The target is a LysM peptidoglycan-binding domain-containing protein from Microbacterium: MTPRPNGTYIPGGGFGDCAESAYIHMGSQDGQAPTASLSGKLVDTGVREFAAGTPTLTEDGLIATYTVAPGDTPAAIGDRFCIWNGMSLTTLNGIPGSTAIQPGQVLVLDPAAVPGFVFDYPYDD

The starting design is a minibinder of 70 residues: SKEKRYERFYKDSLKYLEEQDPKAYEEFIKKVKGKDLSYKEKLKKLLEFAKKNGYHDLSDNIEFFFKVHN

Predicted complex (target, then binder):
Amino acid sequence: MTPRPNGTYIPGGGFGDCAESAYIHMGSQDGQAPTASLSGKLVDTGVREFAAGTPTLTEDGLIATYTVAPGDTPAAIGDRFCIWNGMSLTTLNGIPGSTAIQPGQVLVLDPAAVPGFVFDYPYDD
Amino acid sequence: SKEKRYERFYKDSLKYLEEQDPKAYEEFIKKVKGKDLSYKEKLKKLLEFAKKNGYHDLSDNIEFFFKVHN
């Protein structure tokens, strides 16, 4: 896995095979539970090493979730689906960074496309 | 406990940096190695490092953690 470039890249610009970026946002308002959302549009740029799993689409054709394949990594999944901060897919899905994603695990890619999504921030002990 | 929460998040954040950029990871480790710092202090230094070097996803994650717990 090639590290992402440092420096002047801003979310919403292109990277890798992606013309534009999506970005995972996490937010908190005083007295409110943490929330998470995705900005930008998901584009499936194709199966690749470490991102060989299967997306599930909504009825309207929006990319919603992803079923993890053996050997997959969050960063490679991000690269495939144009999520600039793909390594944050673990946090989005309630998985602390020390916990590896597992084959067969279903990851939400776009909270807005998953009815009943609840952000279970993994560091909220 | 609060201290164990900072320890876990710091170690995960450090692993995030190492996976993203092993060379930057080694540079950061030199700044904290051998110092008598709490995990909260180490995490503040990691935030400063991430901002300075343009690891925006890492800095966003650390700022969010502090917002949730401060």
């Amino acid at each position: 896995m090639t590290p992402r470039p440092n420096g002047t890249y801003i979310p919403g610009g292109g990277f890798g095979d992606c013309a534009e970026s999506a970005y995972i946002h996490m937010g908190s308002q005083d007295g409110q539970a943490p929330t998470a959302s995705l900005s930008g549009k998901l584009v499936d740029t194709g199966v690749r090493e470490f991102a060989a799993g299967t997306p599930t689409l909504t009825e309207d054709g929006l990319i919603a979730t992803y079923t993890v394949a053996p050997g997959d990594t969050p960063a490679a999944i991000g690269d495939r689906f144009c999520i600039w901060n793909g390594m944050s897919l673990t946090t989005l899905n309630g998985i602390p960074g020390s916990t590896a994603i597992q084959p067969g695990q279903v990851l939400v890619l776009d909270p807005a496309a998953v009815p009943g999504f609840v952000f279970d921030y993994p560091y909220d002990d | 406990s609060k201290e164990k929460r900072y320890e876990r998040f710091y170690k995960d954040s450090l692993k995030y940096l190492e996976e993203q950029d092993p060379k930057a990871y080694e540079e950061f480790i030199k700044k904290v190695k051998g110092k008598d710092l709490s995990y909260k202090e180490k995490l503040k230094k990691l935030l400063e490092f991430a901002k300075k070097n343009g690891y925006h996803d890492l800095s966003d994650n650390i700022e969010f953690f502090f917002k949730v717990h401060n």

The site on the target is mostly loop. It includes Pro96 to Ser98 and the tail from Phe119 to Asp125, along with Met87 and Ser88 in a helix, strand residues Tyr23, Met26 and Gly27, and nearby Ser28 and Pro34. The binder meets this surface mainly with helices 1 and 4. All structures and binding outcomes here come from computation, and none has been measured. Each mutant is made from the best design so far, and its mutations are kept only if it improves on that design.

We begin with F9V and E19S, both in helix 1, where Phe9 rests against target Tyr123 and Glu19 against target Met87. Benchmarked against the starting design, this mutant ranks lower for predicted binding. Val9 still reaches Tyr123, while Ser19 has no lasting contact with the target. Both side chains are smaller and probably cover less surface, but we cannot divide the loss between them.

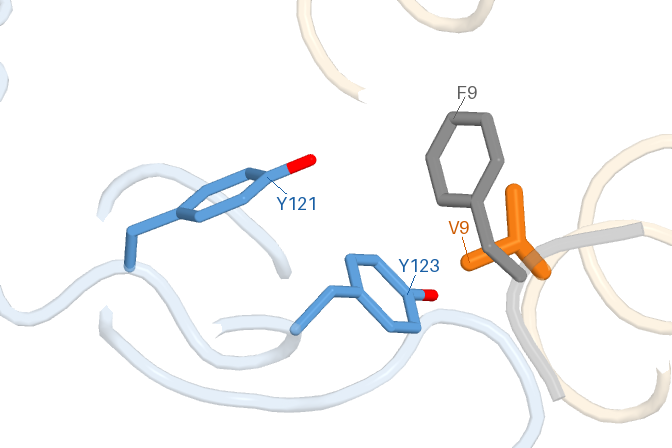
F9V beside target Tyr121 and Tyr123, with the old side chain in gray, the new one in orange and target residues in blue. The close-ups each come from a single predicted structure, whose polar contacts are dashed; the text goes by what most predictions agree on, which may be fewer bonds.

F64I changes a helix 4 residue whose ring lies among target Met26, Gly27, Ser28, Pro34, Phe119 and Tyr121. Carrying F64I, the binder is predicted to be weaker than the starting design. Ile64 keeps only Met26, Gly27 and Tyr121. Along the same helix, Asp57 leaves target Trp84, and Asp60 and Asn61 lose their hydrogen bonds to target Tyr23 and Ser88. A side chain that branches next to the backbone may fill this pocket poorly and disturb the seating of the helix.

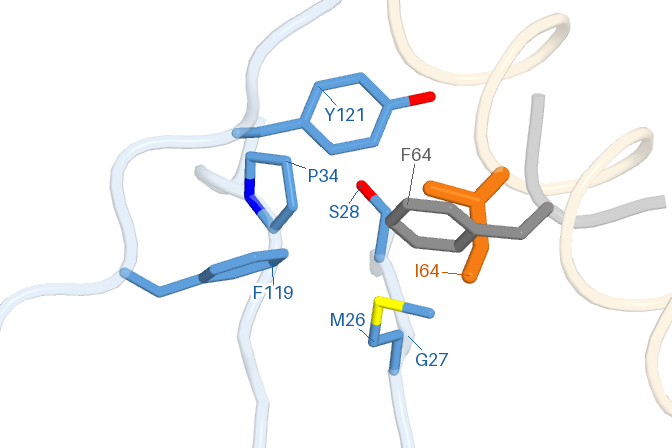
F64I among target Met26, Gly27, Ser28, Pro34, Phe119 and Tyr121.

F9M and F64L together replace the binder's ring on target Tyr123 at position 9 and its ring in the Met26 pocket. In the prediction, the pair seems neutral for binding, so the starting design stays. Met9 holds on to Tyr123, and Leu64 reaches all the former pocket partners except target Phe119. Apparently neither position strictly needs an aromatic ring, provided the replacement is hydrophobic and of suitable size and shape.

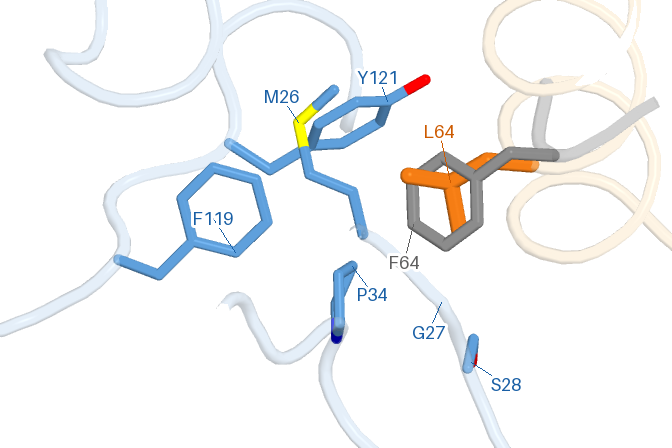
F64L among target Met26, Gly27, Ser28, Pro34, Phe119 and Tyr121.

Consider F9A, which cuts the side chain lying on target Tyr123 down to a methyl group. Relative to the starting design, predicted affinity is lowered. Ala9 only grazes the tyrosine. Since this mutation comes alone, it suggests that position 9 needs enough nonpolar bulk to span the gap.

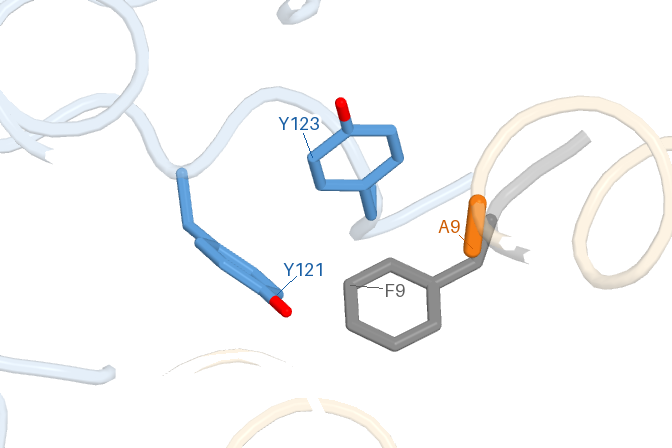
F9A beside target Tyr121 and Tyr123.

D12T alters helix 1, where Asp12 nestles against target Gly97, Ser98 and Tyr123, hydrogen bonding to the backbone of Gly97 and Ser98 and the side chains of Ser98 and Tyr123. In computed binding, the advantage goes to the starting design by a wide margin. The mutant cannot be placed on the target with confidence, so there are no new contacts to read. Threonine probably cannot stand in for a carboxylate that accepts hydrogen bonds from loop and tail at once.

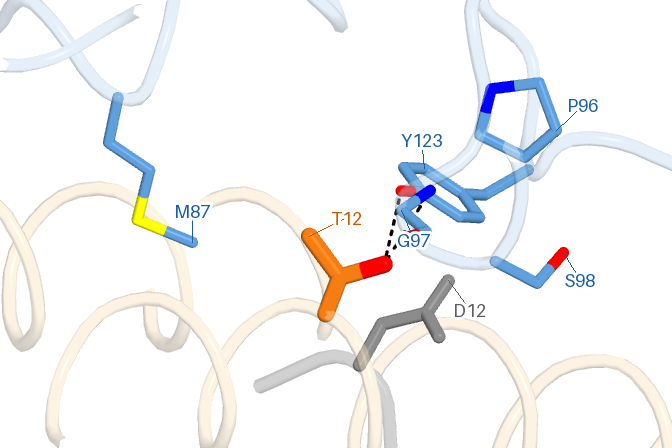
D12T with target Met87, Pro96, Gly97, Ser98 and Tyr123.

D12P replaces the same aspartate, and comes with F65Y in helix 4, where Phe65 leans on target Tyr123. With these mutations, the modelled complex appears far less stable than the starting one. Again no reliable binding arrangement emerges. Proline removes the carboxylate and tends to break helices, which could account for the result, although the effect of F65Y alone is unknown.

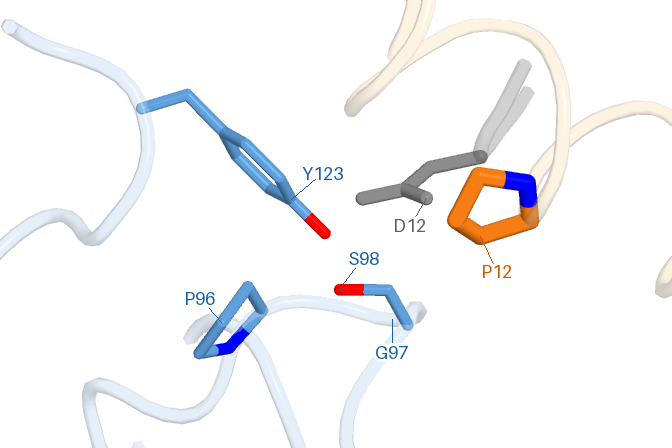
D12P with target Pro96, Gly97, Ser98 and Tyr123.

Next come D21L and F65M. Binder Asp21 sits in a loop and just brushes target Asn6, while Phe65 lies against target Tyr123. Set against the starting design, the mutant ranks lower for predicted binding. Leu21 makes no consistent contact and Met65 only skims target Tyr121, though binder Arg5 now meets Tyr123. Losing the ring at 65 is the likelier cause, since position 21 is hardly engaged.

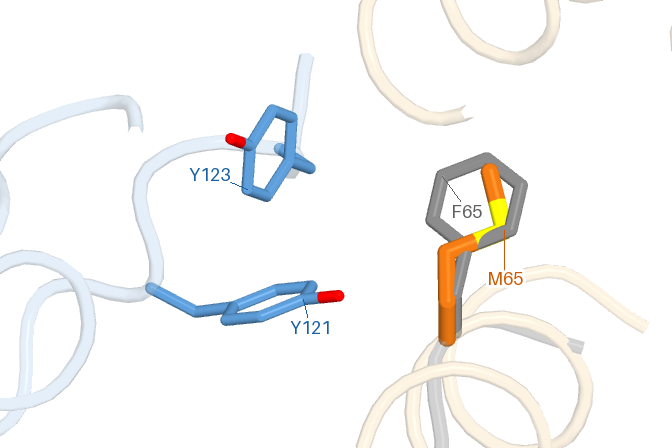
F65M beside target Tyr121 and Tyr123.

H56F and H69N lie at opposite ends of helix 4. His56 lightly touches target Gly7, Tyr9 and Tyr23, while His69 hydrogen bonds to the backbone of target Tyr123 and rests on Asp124. Carrying both, the binder is predicted to be stronger than the starting design, and it becomes the best design so far. Phe56 settles on Gly7, and Asn69 keeps the backbone bond but lets go of Asp124. Binder Arg5 and Val68 now contact that aspartate, and Arg5 also reaches Tyr123. The gain may come from nonpolar packing at 56, from a smaller residue at 69 making room for the target's tail, or from both.

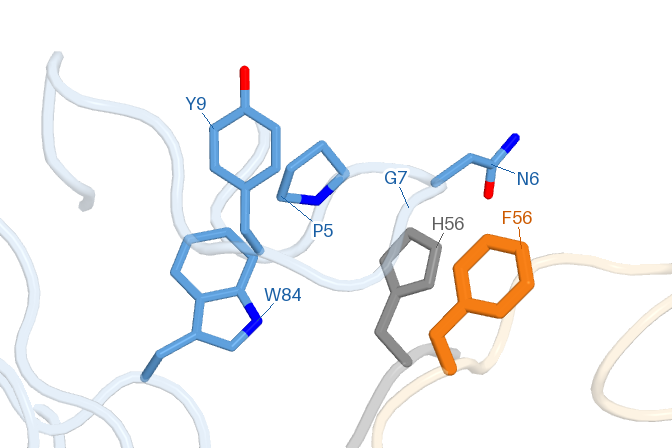
H56F with target Pro5, Asn6, Gly7, Tyr9 and Trp84.

On this new background, take D57H and F64E. Binder Asp57 here forms a salt bridge with target Arg4, and Phe64 fills its pocket. Relative to the best design so far, predicted affinity is sharply lowered. The binder shifts: His57 touches target Ala75 and bonds to the Gly86 backbone, while Glu64 hydrogen bonds to target Tyr23 and the Met26 backbone. Binder Asp60 loses its own bond to Tyr23. A charge probably suits the largely nonpolar pocket badly, though the lost salt bridge may also matter.

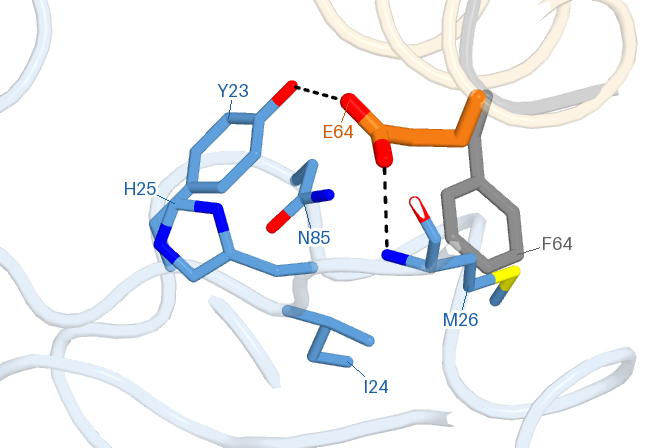
F64E, with the old binder laid onto the new pose, near target Tyr23 to Met26 and Asn85.

G54S changes a binder loop glycine that grazes target Pro5 and Asn6. It comes with K67Y in helix 4, where Lys67 lies on target Ser28 and bonds to its backbone. The predicted advantage goes to the best design so far. Ser54 only brushes Asn6, while Tyr67 keeps the Ser28 contacts and adds hydrogen bonds to target Asp30. These contacts do not explain the loss; perhaps the loop needs glycine's backbone freedom.

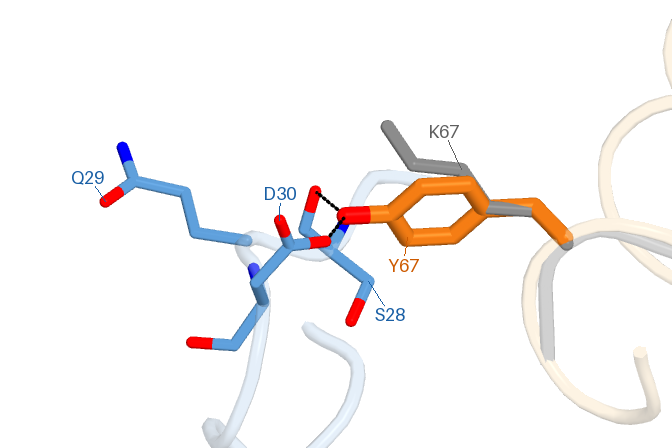
K67Y beside target Ser28, Gln29 and Asp30.

F56Q and F64Q put amides in place of the binder's rings on target Gly7 and in the Met26 pocket. The modelled complex appears much less stable than that of the best design so far. The binder moves again, with Gln56 against target Trp84 and Gln64 touching Met26 and bonding to its backbone. Binder Lys67 loses its bond to target Ser28. Glutamine is uncharged, so polarity itself may be the difficulty at 64, although neither polar replacement is tested alone.

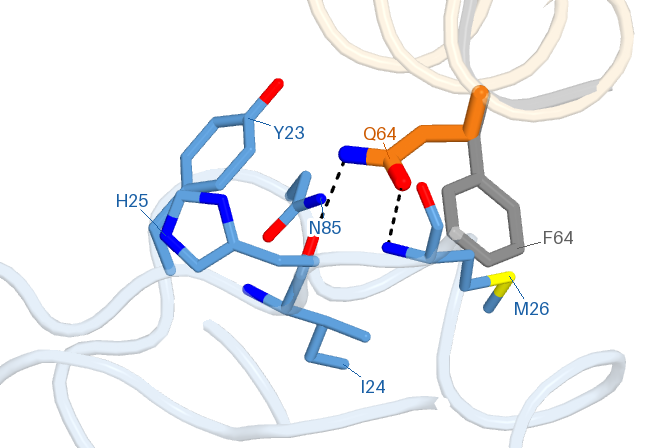
F64Q, with the old binder laid onto the new pose, near target Tyr23 to Met26 and Asn85.

F9L and F64I bring aliphatic side chains to the binder positions facing target Tyr123 and the Met26 pocket. Benchmarked against the best design so far, the mutant ranks lower for predicted binding. Leu9 stays on Tyr123, and Ile64 misses only target Phe119. Helix 4 gains hydrogen bonds to target Asn85 and Tyr121 but loses those to Tyr23 and Ser88. The same bonds disappear with F64I alone, which points toward isoleucine without clearing F9L.

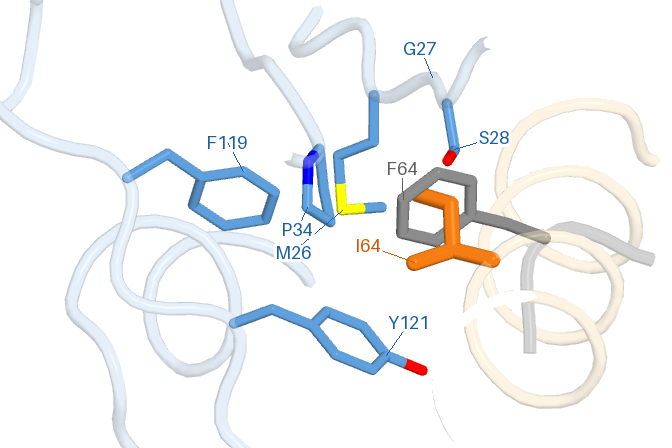
F64I among target Met26, Gly27, Ser28, Pro34, Phe119 and Tyr121.

V68A shortens a helix 4 residue that sits against target Tyr121 and Asp124. With it, the binder is expected to be weaker than the best design so far. Ala68 retains Tyr121 but no longer reaches Asp124, so valine's extra bulk probably provides useful cover for the tail.

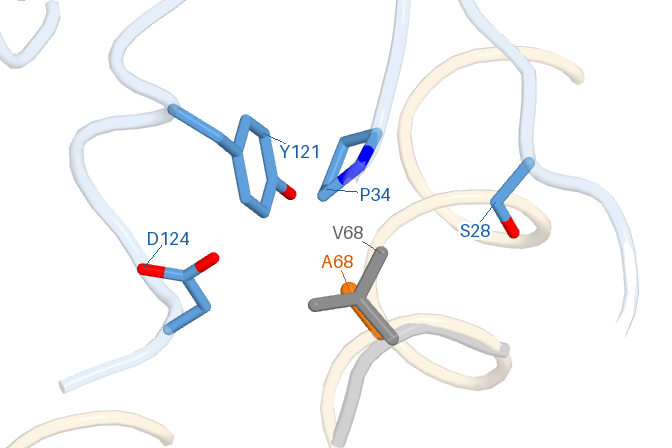
V68A with target Ser28, Pro34, Tyr121 and Asp124.

F65M now appears alone, replacing the helix 4 ring that leans on target Tyr123. In the prediction, it seems to hurt binding relative to the best design so far. Met65 still contacts Tyr123, so a lost partner is not the explanation. A flexible chain may simply support the tyrosine less well than a flat, rigid ring.

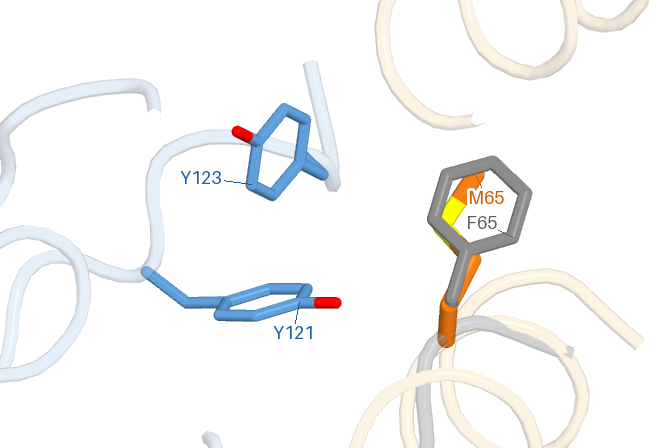
F65M beside target Tyr121 and Tyr123.

Consider K15F, at a helix 1 position where lysine has no persistent contact with the target. Predicted affinity is raised, and this mutant becomes the best design so far. Phe15 lies on target Gly97 and Ser98. Binder Asp12 gives up its packing against Ser98, and Asn61 its hydrogen bond to target Ser88. Glycine leaves the backbone exposed, and covering it with a ring plausibly outweighs those losses.

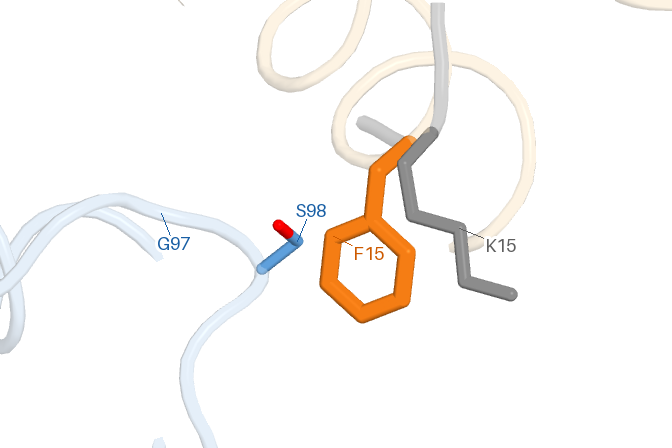
K15F beside target Gly97 and Ser98.

F65G removes the side chain with which binder position 65 meets target Tyr123. In computed binding, the best design so far has a large advantage. Gly65 makes only a glancing contact with target Tyr121, although binder Asn61 regains its bond to target Ser88. Glycine probably both leaves a cavity and loosens helix 4.

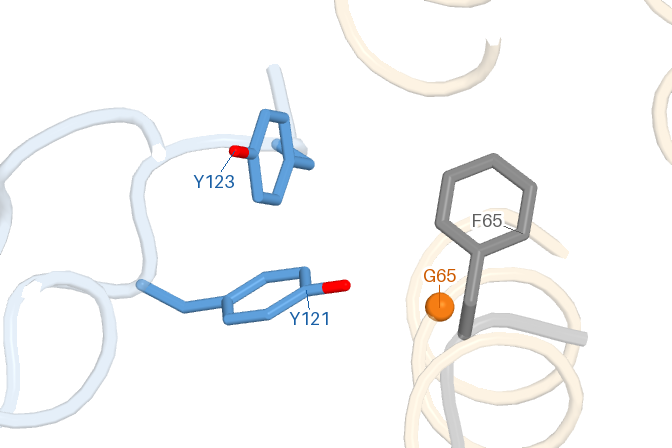
F65G beside target Tyr121 and Tyr123.

The best design overall carries K15F, H56F and H69N. It ranks far above the start for predicted binding, and its interface is modelled with confidence. Its sequence is: SKEKRYERFYKDSLFYLEEQDPKAYEEFIKKVKGKDLSYKEKLKKLLEFAKKNGYFDLSDNIEFFFKVNN

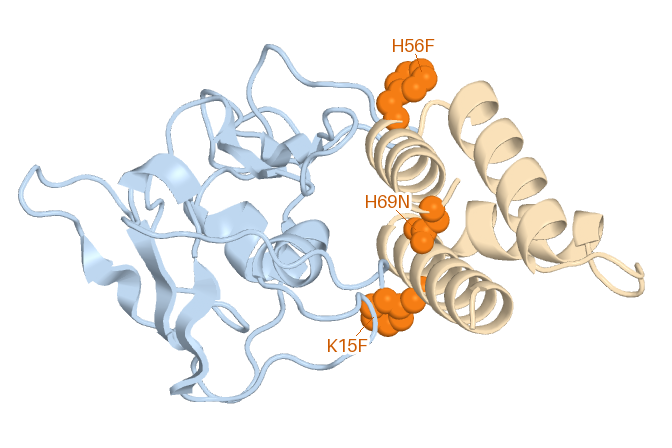
The whole final complex, with the target in pale blue, the binder in pale orange and the side chains changed by K15F, H56F and H69N as orange spheres.

For this target, the predictions favor a binder that surrounds target Tyr123 and fills the pocket by Met26. Helix 1 does best with aspartate at 12 to link target Gly97, Ser98 and Tyr123, a large hydrophobic residue at 9, and phenylalanine at 15 over the loop. Helix 4 does best with phenylalanine at 64 (leucine is tolerated alongside F9M), phenylalanine at 65 and valine rather than alanine at 68. Phe56 and Asn69 are favored as a pair, though only Asn69 keeps a steady target contact in the final model.

The predictions argue against replacing binder Asp12, trimming positions 9, 65 or 68 to small residues, putting methionine at 65, and putting isoleucine or, probably, a polar side chain at 64. Several mutants gain hydrogen bonds and still rank lower, so a new bond alone is poor grounds for expecting tighter binding.